Researcher: The target is a cell wall anchor protein from Niastella.

Target sequence: MQSNEMILNALTGITTATITWYAARRKNKAETYISELDAVERAVKVWRELGEGMQKKYEALHDEVEILRSEVKVLREDNRQLKKENQRLVQQIKTLSGEKG

Starting minibinder: SYMEKRIKATLAALEAAMAQAKADIQALEDSGDDSDETKADIKTLKALLIRLQELYKFAQYKLDNIGGDPKDILKEWKKRGDIAEKKIKKLR

The predicted pose of the binder on its target:
């Protein structure tokens, strides 16, 4: 869910920025021809760097989820053991109460 | 769904921009102007078109893989960026 939103926001943001730059360029065509290819190349580098950042965040989140899954599994096992012990104690109390009377 | 609508809007915007870039390139090529300024303009527009095309391919992949594993989707993002960089580098 969060990873899909992150990716979609990145796609939408880069697309909007690229199209806005192009619209401005078409309007002001006469002024900046010499450096424009370098600007497009730099924009692709930003695209790649954004992907690397997203990958690192996804990997960190995935690792955190796997740790939490393991903890939940342990807690479920502990809960089962506690319920079993509680049942034994309740039965012991009933036996003692019945013997006393 | 919301994500499908956003991706489809992105695809439509990219299609319009790609069509315009192609038309601008064709108009310059048809102009008969062989100046260094016009050649540089064509090169920049071709680089822009490459970037738009690779963004379009990624957006289409994401639309086709809405429920996909984010690891695979991010791998596609990287692949498309790498292809765009290589293609633009060849324009120099």
């Amino acid at each position: 869910m969060q990873s899909n939103e992150m990716i979609l926001n990145a796609l939408t943001g880069i697309t909007t920025a690229t199209i806005t730059w192009y619209a401005a360029r078409r309007k002001n065509k006469a002024e900046t021809y010499i450096s424009e290819l370098d600007a497009v190349e730099r924009a692709v580098k930003v695209w790649r760097e954004l992907g690397e950042g997203m990958q690192k965040k996804y990997e960190a989140l995935h690792d955190e989820v796997e740790i939490l899954r393991s903890e939940v599994k342990v807690l479920r096992e502990d809960n089962r053991q506690l319920k079993k012990e509680n049942q034994r104690l309740v039965q012991q109390i009933k036996t003692l109460s019945g013997e006393k009377g | 769904s919301y994500m499908e609508k956003r991706i489809k809007a992105t695809l439509a915007a990219l299609e319009a921009a790609m069509a315009q870039a192609k038309a601008d390139i064709q108009a310059l090529e048809d102009s008969g102007d062989d100046s260094d300024e016009t050649k540089a303009d064509i090169k920049t527009l071709k680089a822009l078109l490459i970037r738009l095309q690779e963004l379009y391919k990624f957006a289409q992949y994401k639309l086709d893989n809405i429920g996909g594993d984010p690891k695979d989707i991010l791998k596609e993002w990287k692949k498309r960026g790498d292809i765009a960089e290589k293609k633009i580098k060849k324009l120099r």

Every structure and outcome discussed here is a computational prediction, not an experimental measurement.

How does a candidate with binder mutations A21V and K62M fare?

Modeller: The pair is predicted to be advantageous and becomes the working design. In helix 2, K62 hydrogen-bonds to target N4, whereas M62 lies against target I7 and L8, greasy side chains that plausibly suit methionine. In helix 1, V21 keeps alanine's contacts with target Y22. Position 62 changes more visibly, but either mutation could be responsible.

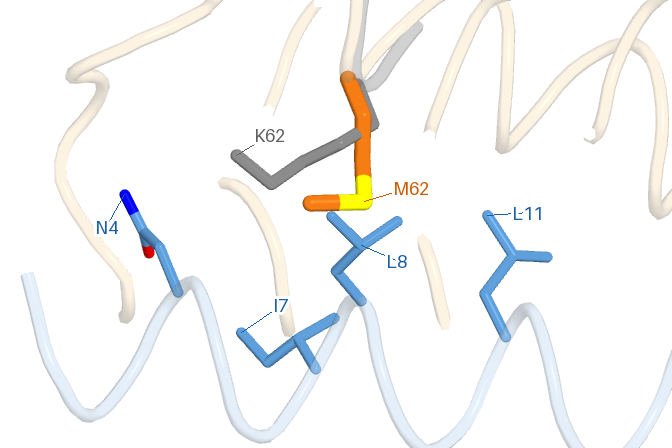
K62M beside target N4, I7, L8 and L11, with the old side chain gray, the new one orange and target residues blue. Throughout, dashed lines are the polar contacts of just the one model drawn; a bond that most other predictions lack is treated as absent in the text.

Researcher: What about D24N with R80E?

Modeller: They are expected to reduce affinity, so the working design stays. Neutral N24 keeps the hydrogen bond to target Y22 but loses the salt bridge to target R26. In helix 3, R80 rests on target W47, while E80 finds no stable partner. Either loss could matter.

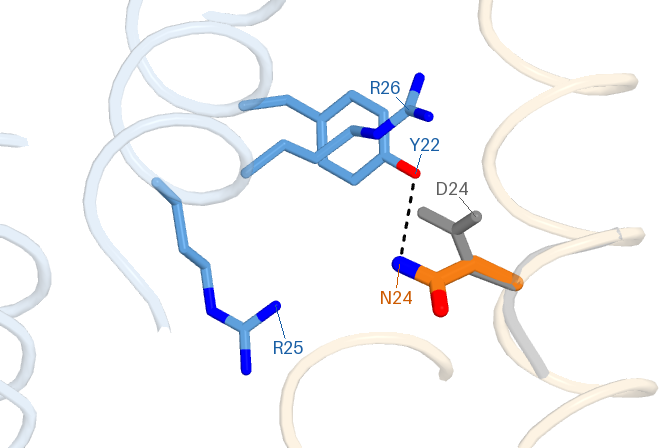
D24N near target Y22, R25 and R26, with the old binder overlaid on the new pose.

Researcher: And D24E with L55T?

Modeller: That candidate is far inferior by the score and is dropped. It has no reliable bound structure, so I can only reason from the old contacts. Glutamate keeps the charge facing target R26 but reaches farther, and threonine may be too short to replace leucine against target I14 and W47.

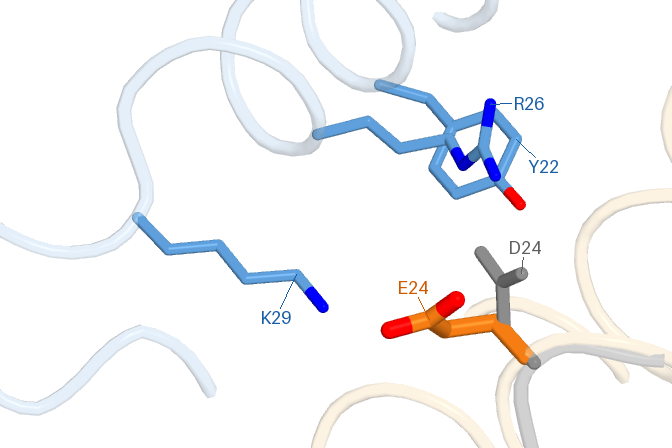
D24E overlaid on the earlier pose, with target Y22, R26 and K29.

Researcher: What happens with I7W and W77V in the binder?

Modeller: They are predicted to be severely damaging, and neither is kept. The binder cannot be placed with confidence. In the working design, W77 spreads across target residues including L11, I14, W47 and M54, and hydrogen-bonds to the W47 backbone. Valine probably cannot fill that space, while tryptophan at binder position 7 might crowd target L8.

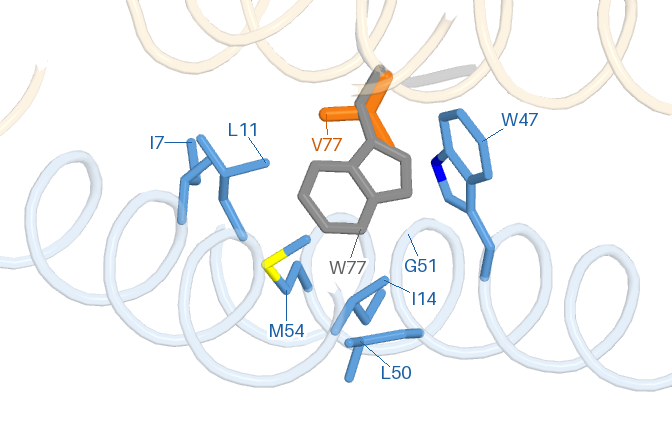
W77V overlaid on the earlier pose, among target L11, I14, W47 and M54.

Researcher: How do A13I and G81D compare?

Modeller: By the score they are inferior, so both are discarded. I13 makes fuller contact with target I19, and D81 forms a salt bridge to target R48. However, binder D82 loses its own bridge to R48, suggesting that the added acid competes for an arginine that already has partners.

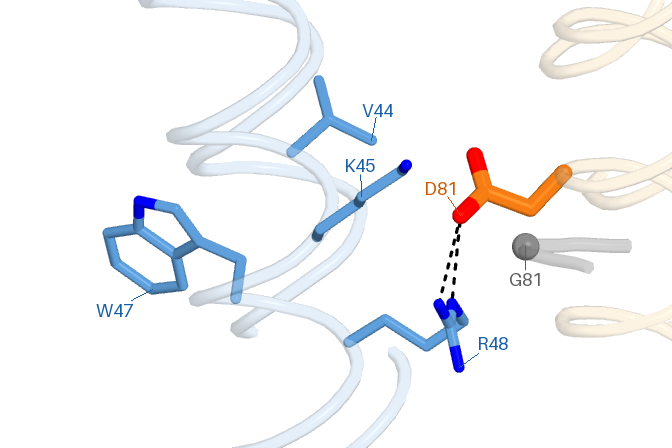
G81D with target V44, K45, W47 and R48.

Researcher: What do W77L and I88Y do?

Modeller: Reduced affinity is expected, and the working design stands. L77 touches only target W47, giving up the rest of tryptophan's broad footprint and its hydrogen bond. Y88 sits against target V44, where isoleucine meets target E41. The shrunken contact at 77 is a likely cause, though it is not isolated.

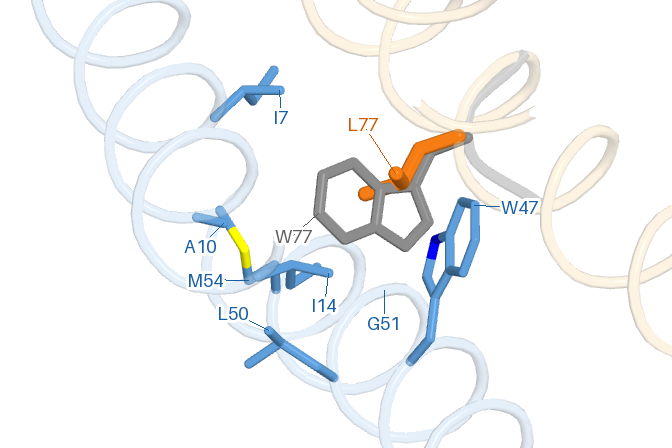
W77L among target I7, A10, I14, W47 and M54.

Researcher: Suppose the mutations are R51S and K78I.

Modeller: This candidate is superior by the score, and both mutations carry forward. S51 gives up arginine's hydrogen bonds to target T18 and the A43 backbone, and only grazes target V44 and W47. Meanwhile I78 settles against target G51, E52 and Q55, where lysine has no lasting contact. The new packing may outweigh the lost bonds, or those bonds may contribute little.

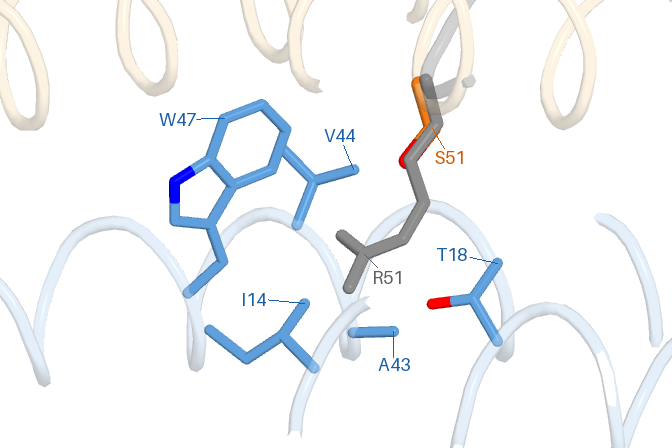
R51S with target T18, A43, V44 and W47.

Researcher: What about L48W together with W77V?

Modeller: The combination is predicted to be damaging and is set aside. W48 keeps leucine's contacts with target W21 and Y22 and adds target V40, but V77 retains only target W47. Extra bulk on helix 2 apparently does not make up for a smaller side chain on helix 3.

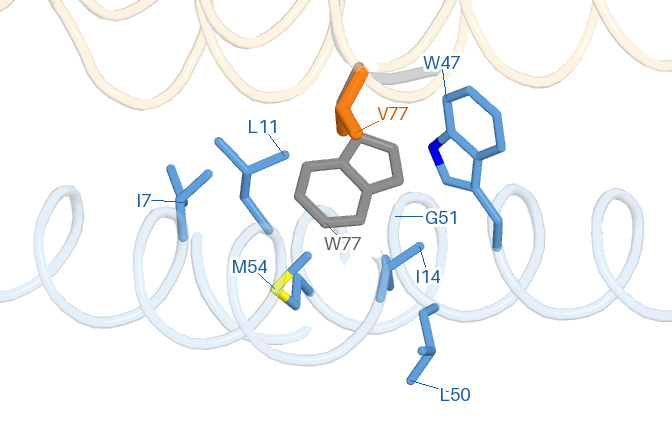
W77V with target I7, L11, I14, W47 and M54.

Researcher: And D24Q with A40R?

Modeller: They are predicted to be tolerated, with no clear gain, so neither is adopted. Q24 hydrogen-bonds to target Y22 without bridging to target R26. A40 only brushes target Y33, and R40 finds no steady partner. The salt bridge at 24 seems dispensable in this combination.

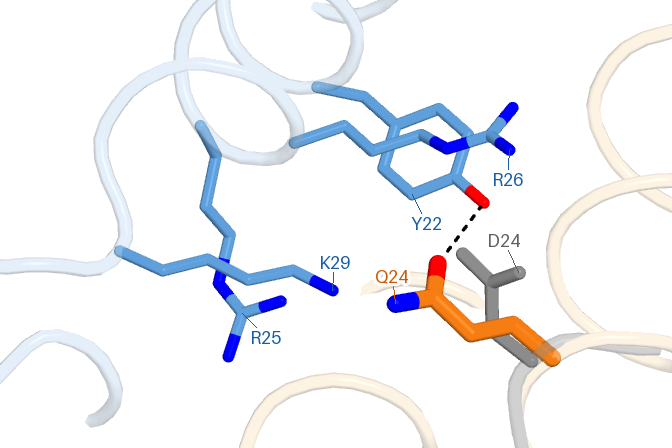
D24Q near target Y22, R25, R26 and K29.

Researcher: How does A40Q fare with S51K?

Modeller: Expected affinity is about the same, and the working design is retained. Q40 scarcely reaches target L37. K51 restores a hydrogen bond to target T18 and lies along target V44 and W47, while binder D41 loses its salt bridge to target K29. Fuller contact at 51 brings no evident net benefit here.

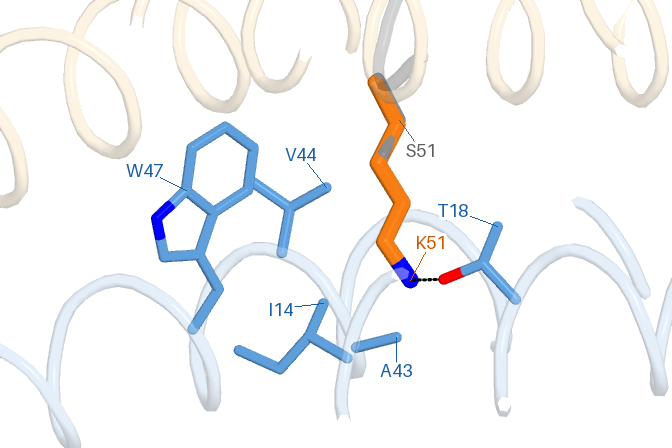
S51K with target T18, A43, V44 and W47.

Researcher: What comes of Q20E and P70L?

Modeller: That pair is expected to reduce affinity and is not kept. E20 gains a salt bridge to target R26, and L70 adds target I7 to proline's contacts with target S3 and Y58. These gains do not explain the result. Binder W77 does lose touch with target L50, and proline may help shape the start of helix 3.

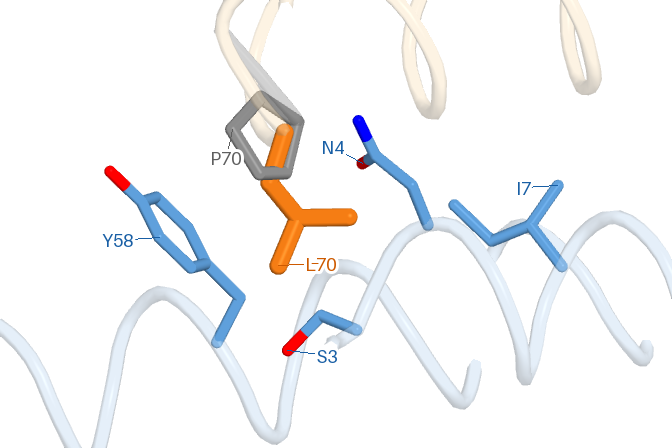
P70L beside target S3, N4, I7 and Y58.

Researcher: And T10V with E85D?

Modeller: The score is essentially level, so the working design stays. Valine resembles threonine in shape and touches the same target residues, L11 and T15. The shorter acid at 85 still bridges to target R48. Preserving shape at one site and charge at the other may be why little changes.

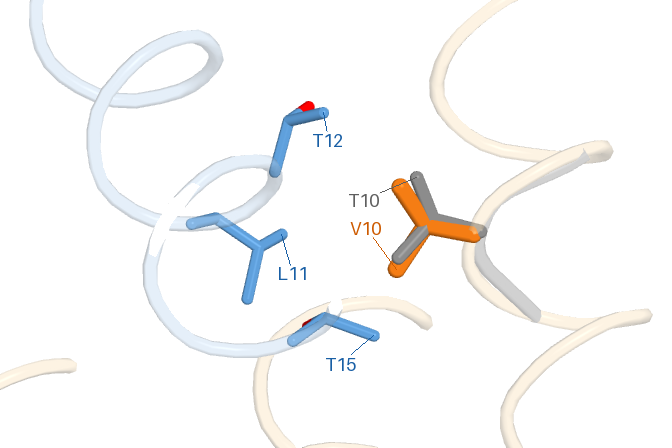
T10V with target L11, T12 and T15.

Researcher: What is the outcome for D24A and F58R?

Modeller: A large loss of affinity is expected, and the candidate is dropped. No dependable complex emerges to inspect. Alanine cannot make aspartate's polar bonds to target Y22 and R26, and arginine would put a charge where F58 meets hydrophobic target I7 and L11. Both are plausible costs.

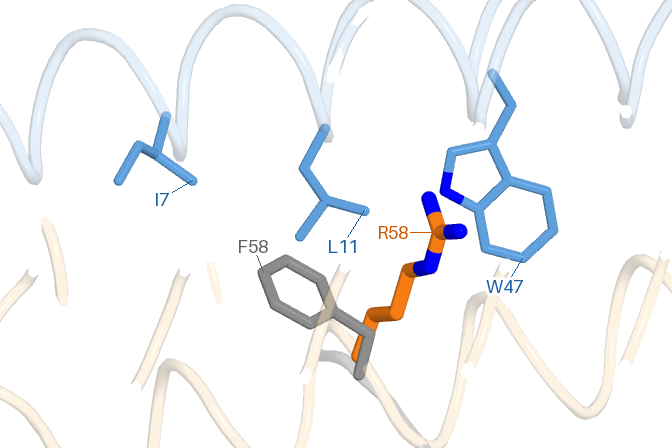
F58R overlaid on the earlier pose, with target I7, L11 and W47.

Researcher: How about D24H and I88R?

Modeller: They are inferior by the score and are left out. R88 adds a salt bridge to target E41. H24 keeps the hydrogen bond to target Y22 but loses the bridge to target R26, and binder Q20 loses contact with both residues. That loosening along helix 1 may outweigh the new charge pair.

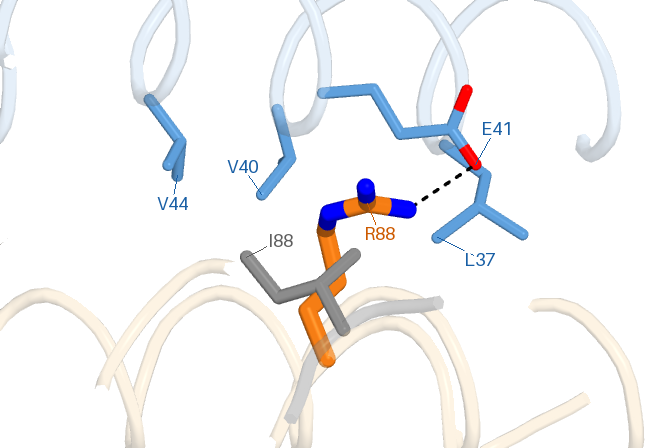
I88R with target L37, V40, E41 and V44.

Researcher: What do D41T and P70E change?

Modeller: Together they are predicted to be tolerated, without improving on the working design, which stays. T41 rests on target Y33, giving up salt bridges to target R25 and K29 but also removing a like charge near target E36. E70 adds hydrogen bonds to target S3. The gains and losses may cancel.

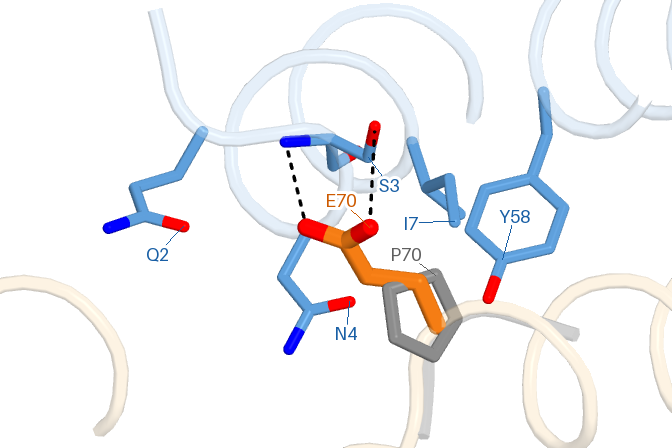
P70E beside target Q2, S3, N4, I7 and Y58.

Researcher: And L55M with L74F?

Modeller: Little change in affinity is expected, and neither is carried forward. M55 keeps target I14 and W47 and also reaches target T18. F74 adds target M6 and Y58 to leucine's contacts. Both sites seem to accept another hydrophobic side chain, but the wider contact brings no apparent advantage.

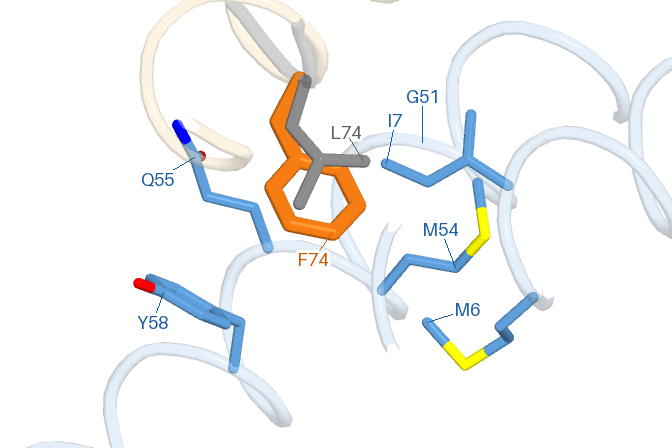
L74F among target M6, I7, M54, Q55 and Y58.

Researcher: What about L55Q with G81A?

Modeller: These are expected to enhance affinity, and both enter the working design. Binder Q55 loses leucine's contact with target I14, stays against target W47, and hydrogen-bonds to target T15 and T18, whose hydroxyls suit an amide. A81 nestles against target W47 and R48, which glycine hardly reaches, and alanine generally favors a helix. The credit cannot be divided between them.

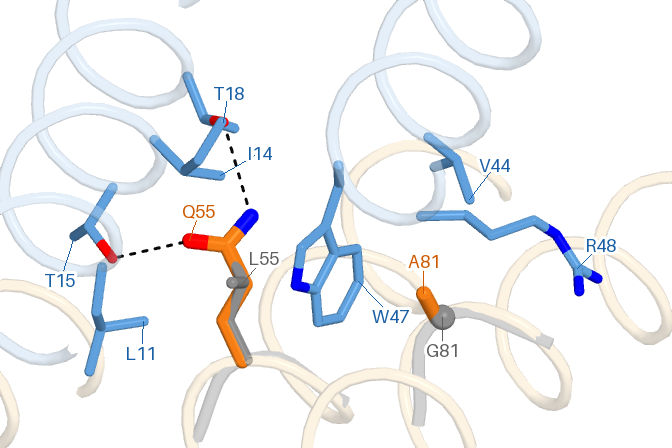
L55Q and G81A with target I14, T15, T18, W47 and R48.

Researcher: How do A47N and E54D fare in the binder?

Modeller: The pair is predicted to be damaging and is discarded. N47 still touches target V40, and D54 still touches target W47, so those contacts explain little. Nearby, binder T44 loses a hydrogen bond to the backbone of target L37. Both new residues favor helices less than those they replace, which might unsettle helix 2.

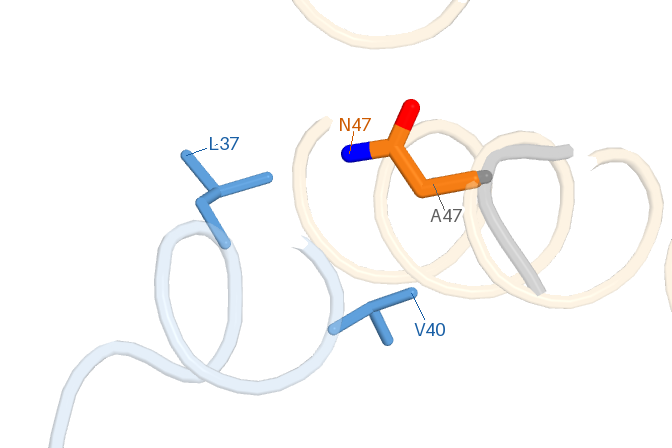
A47N near target L37 and V40.

Researcher: And L74K with R92A?

Modeller: By the score, that candidate is far inferior, and it is not adopted. K74 keeps leucine's contacts with target I7, M54 and Q55, but brings a charge into a largely hydrophobic patch. At the binder's tip, A92 loses arginine's salt bridges to target D38 and E41. Either mutation could account for much of the drop.

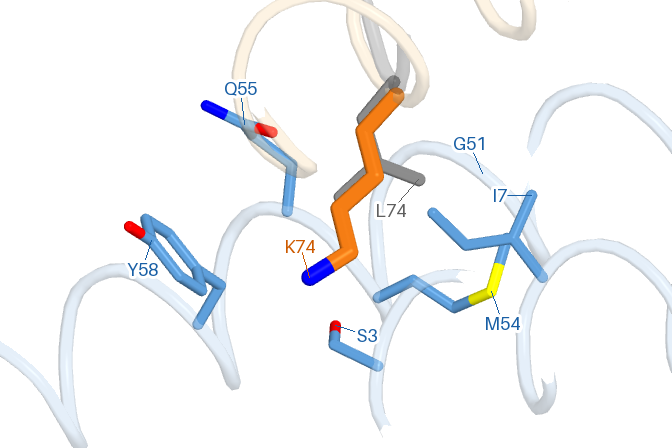
L74K among target I7, M54, Q55 and Y58.

Researcher: Which design is best overall?

Modeller: The one carrying A21V, R51S, L55Q, K62M, K78I and G81A. It is far superior to the start by the score, and its interface is predicted with confidence.

Final sequence: SYMEKRIKATLAALEAAMAQVKADIQALEDSGDDSDETKADIKTLKALLISLQEQYKFAQYMLDNIGGDPKDILKEWIKRADIAEKKIKKLR

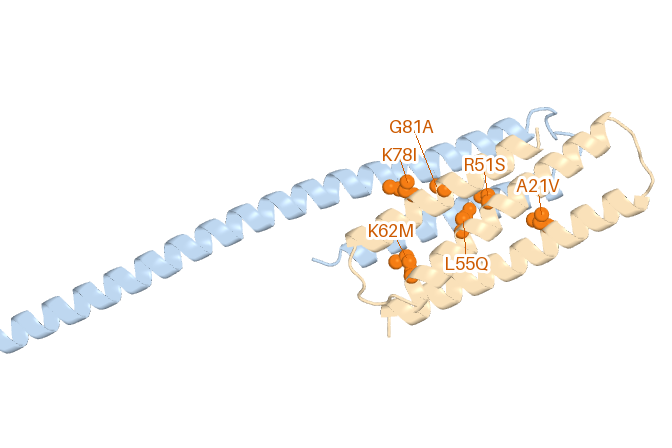
The final complex, with the target pale blue, the binder pale orange and side chains that differ from the start as orange spheres.

Researcher: What does this target want from a binder?

Modeller: The mutations come in pairs, so lessons about single positions are inferences. The predictions favor a hydrophobic center: tryptophan at binder 77 spanning target L11, I14, W47 and M54, with F58, M62 and leucine or phenylalanine at 74 around target I7. They also favor binder I78 against target G51, E52 and Q55, a small alanine at 81 beside target W47, and V21 on target Y22.

Among polar contacts, the favored design has glutamine at binder 55 facing target T15 and T18, acids at 82 and 85 for target R48, and arginine at 92 for target D38 and E41. No candidate replacing binder D24, beside target Y22 and R26, comes out ahead, while position 51 appears to accept serine or lysine.

The predictions disfavor candidates that shrink binder W77, put positive charge at 58 or 74, remove R92, place threonine at 55 or add another acid at 81. An extra contact or salt bridge does not by itself ensure better predicted affinity.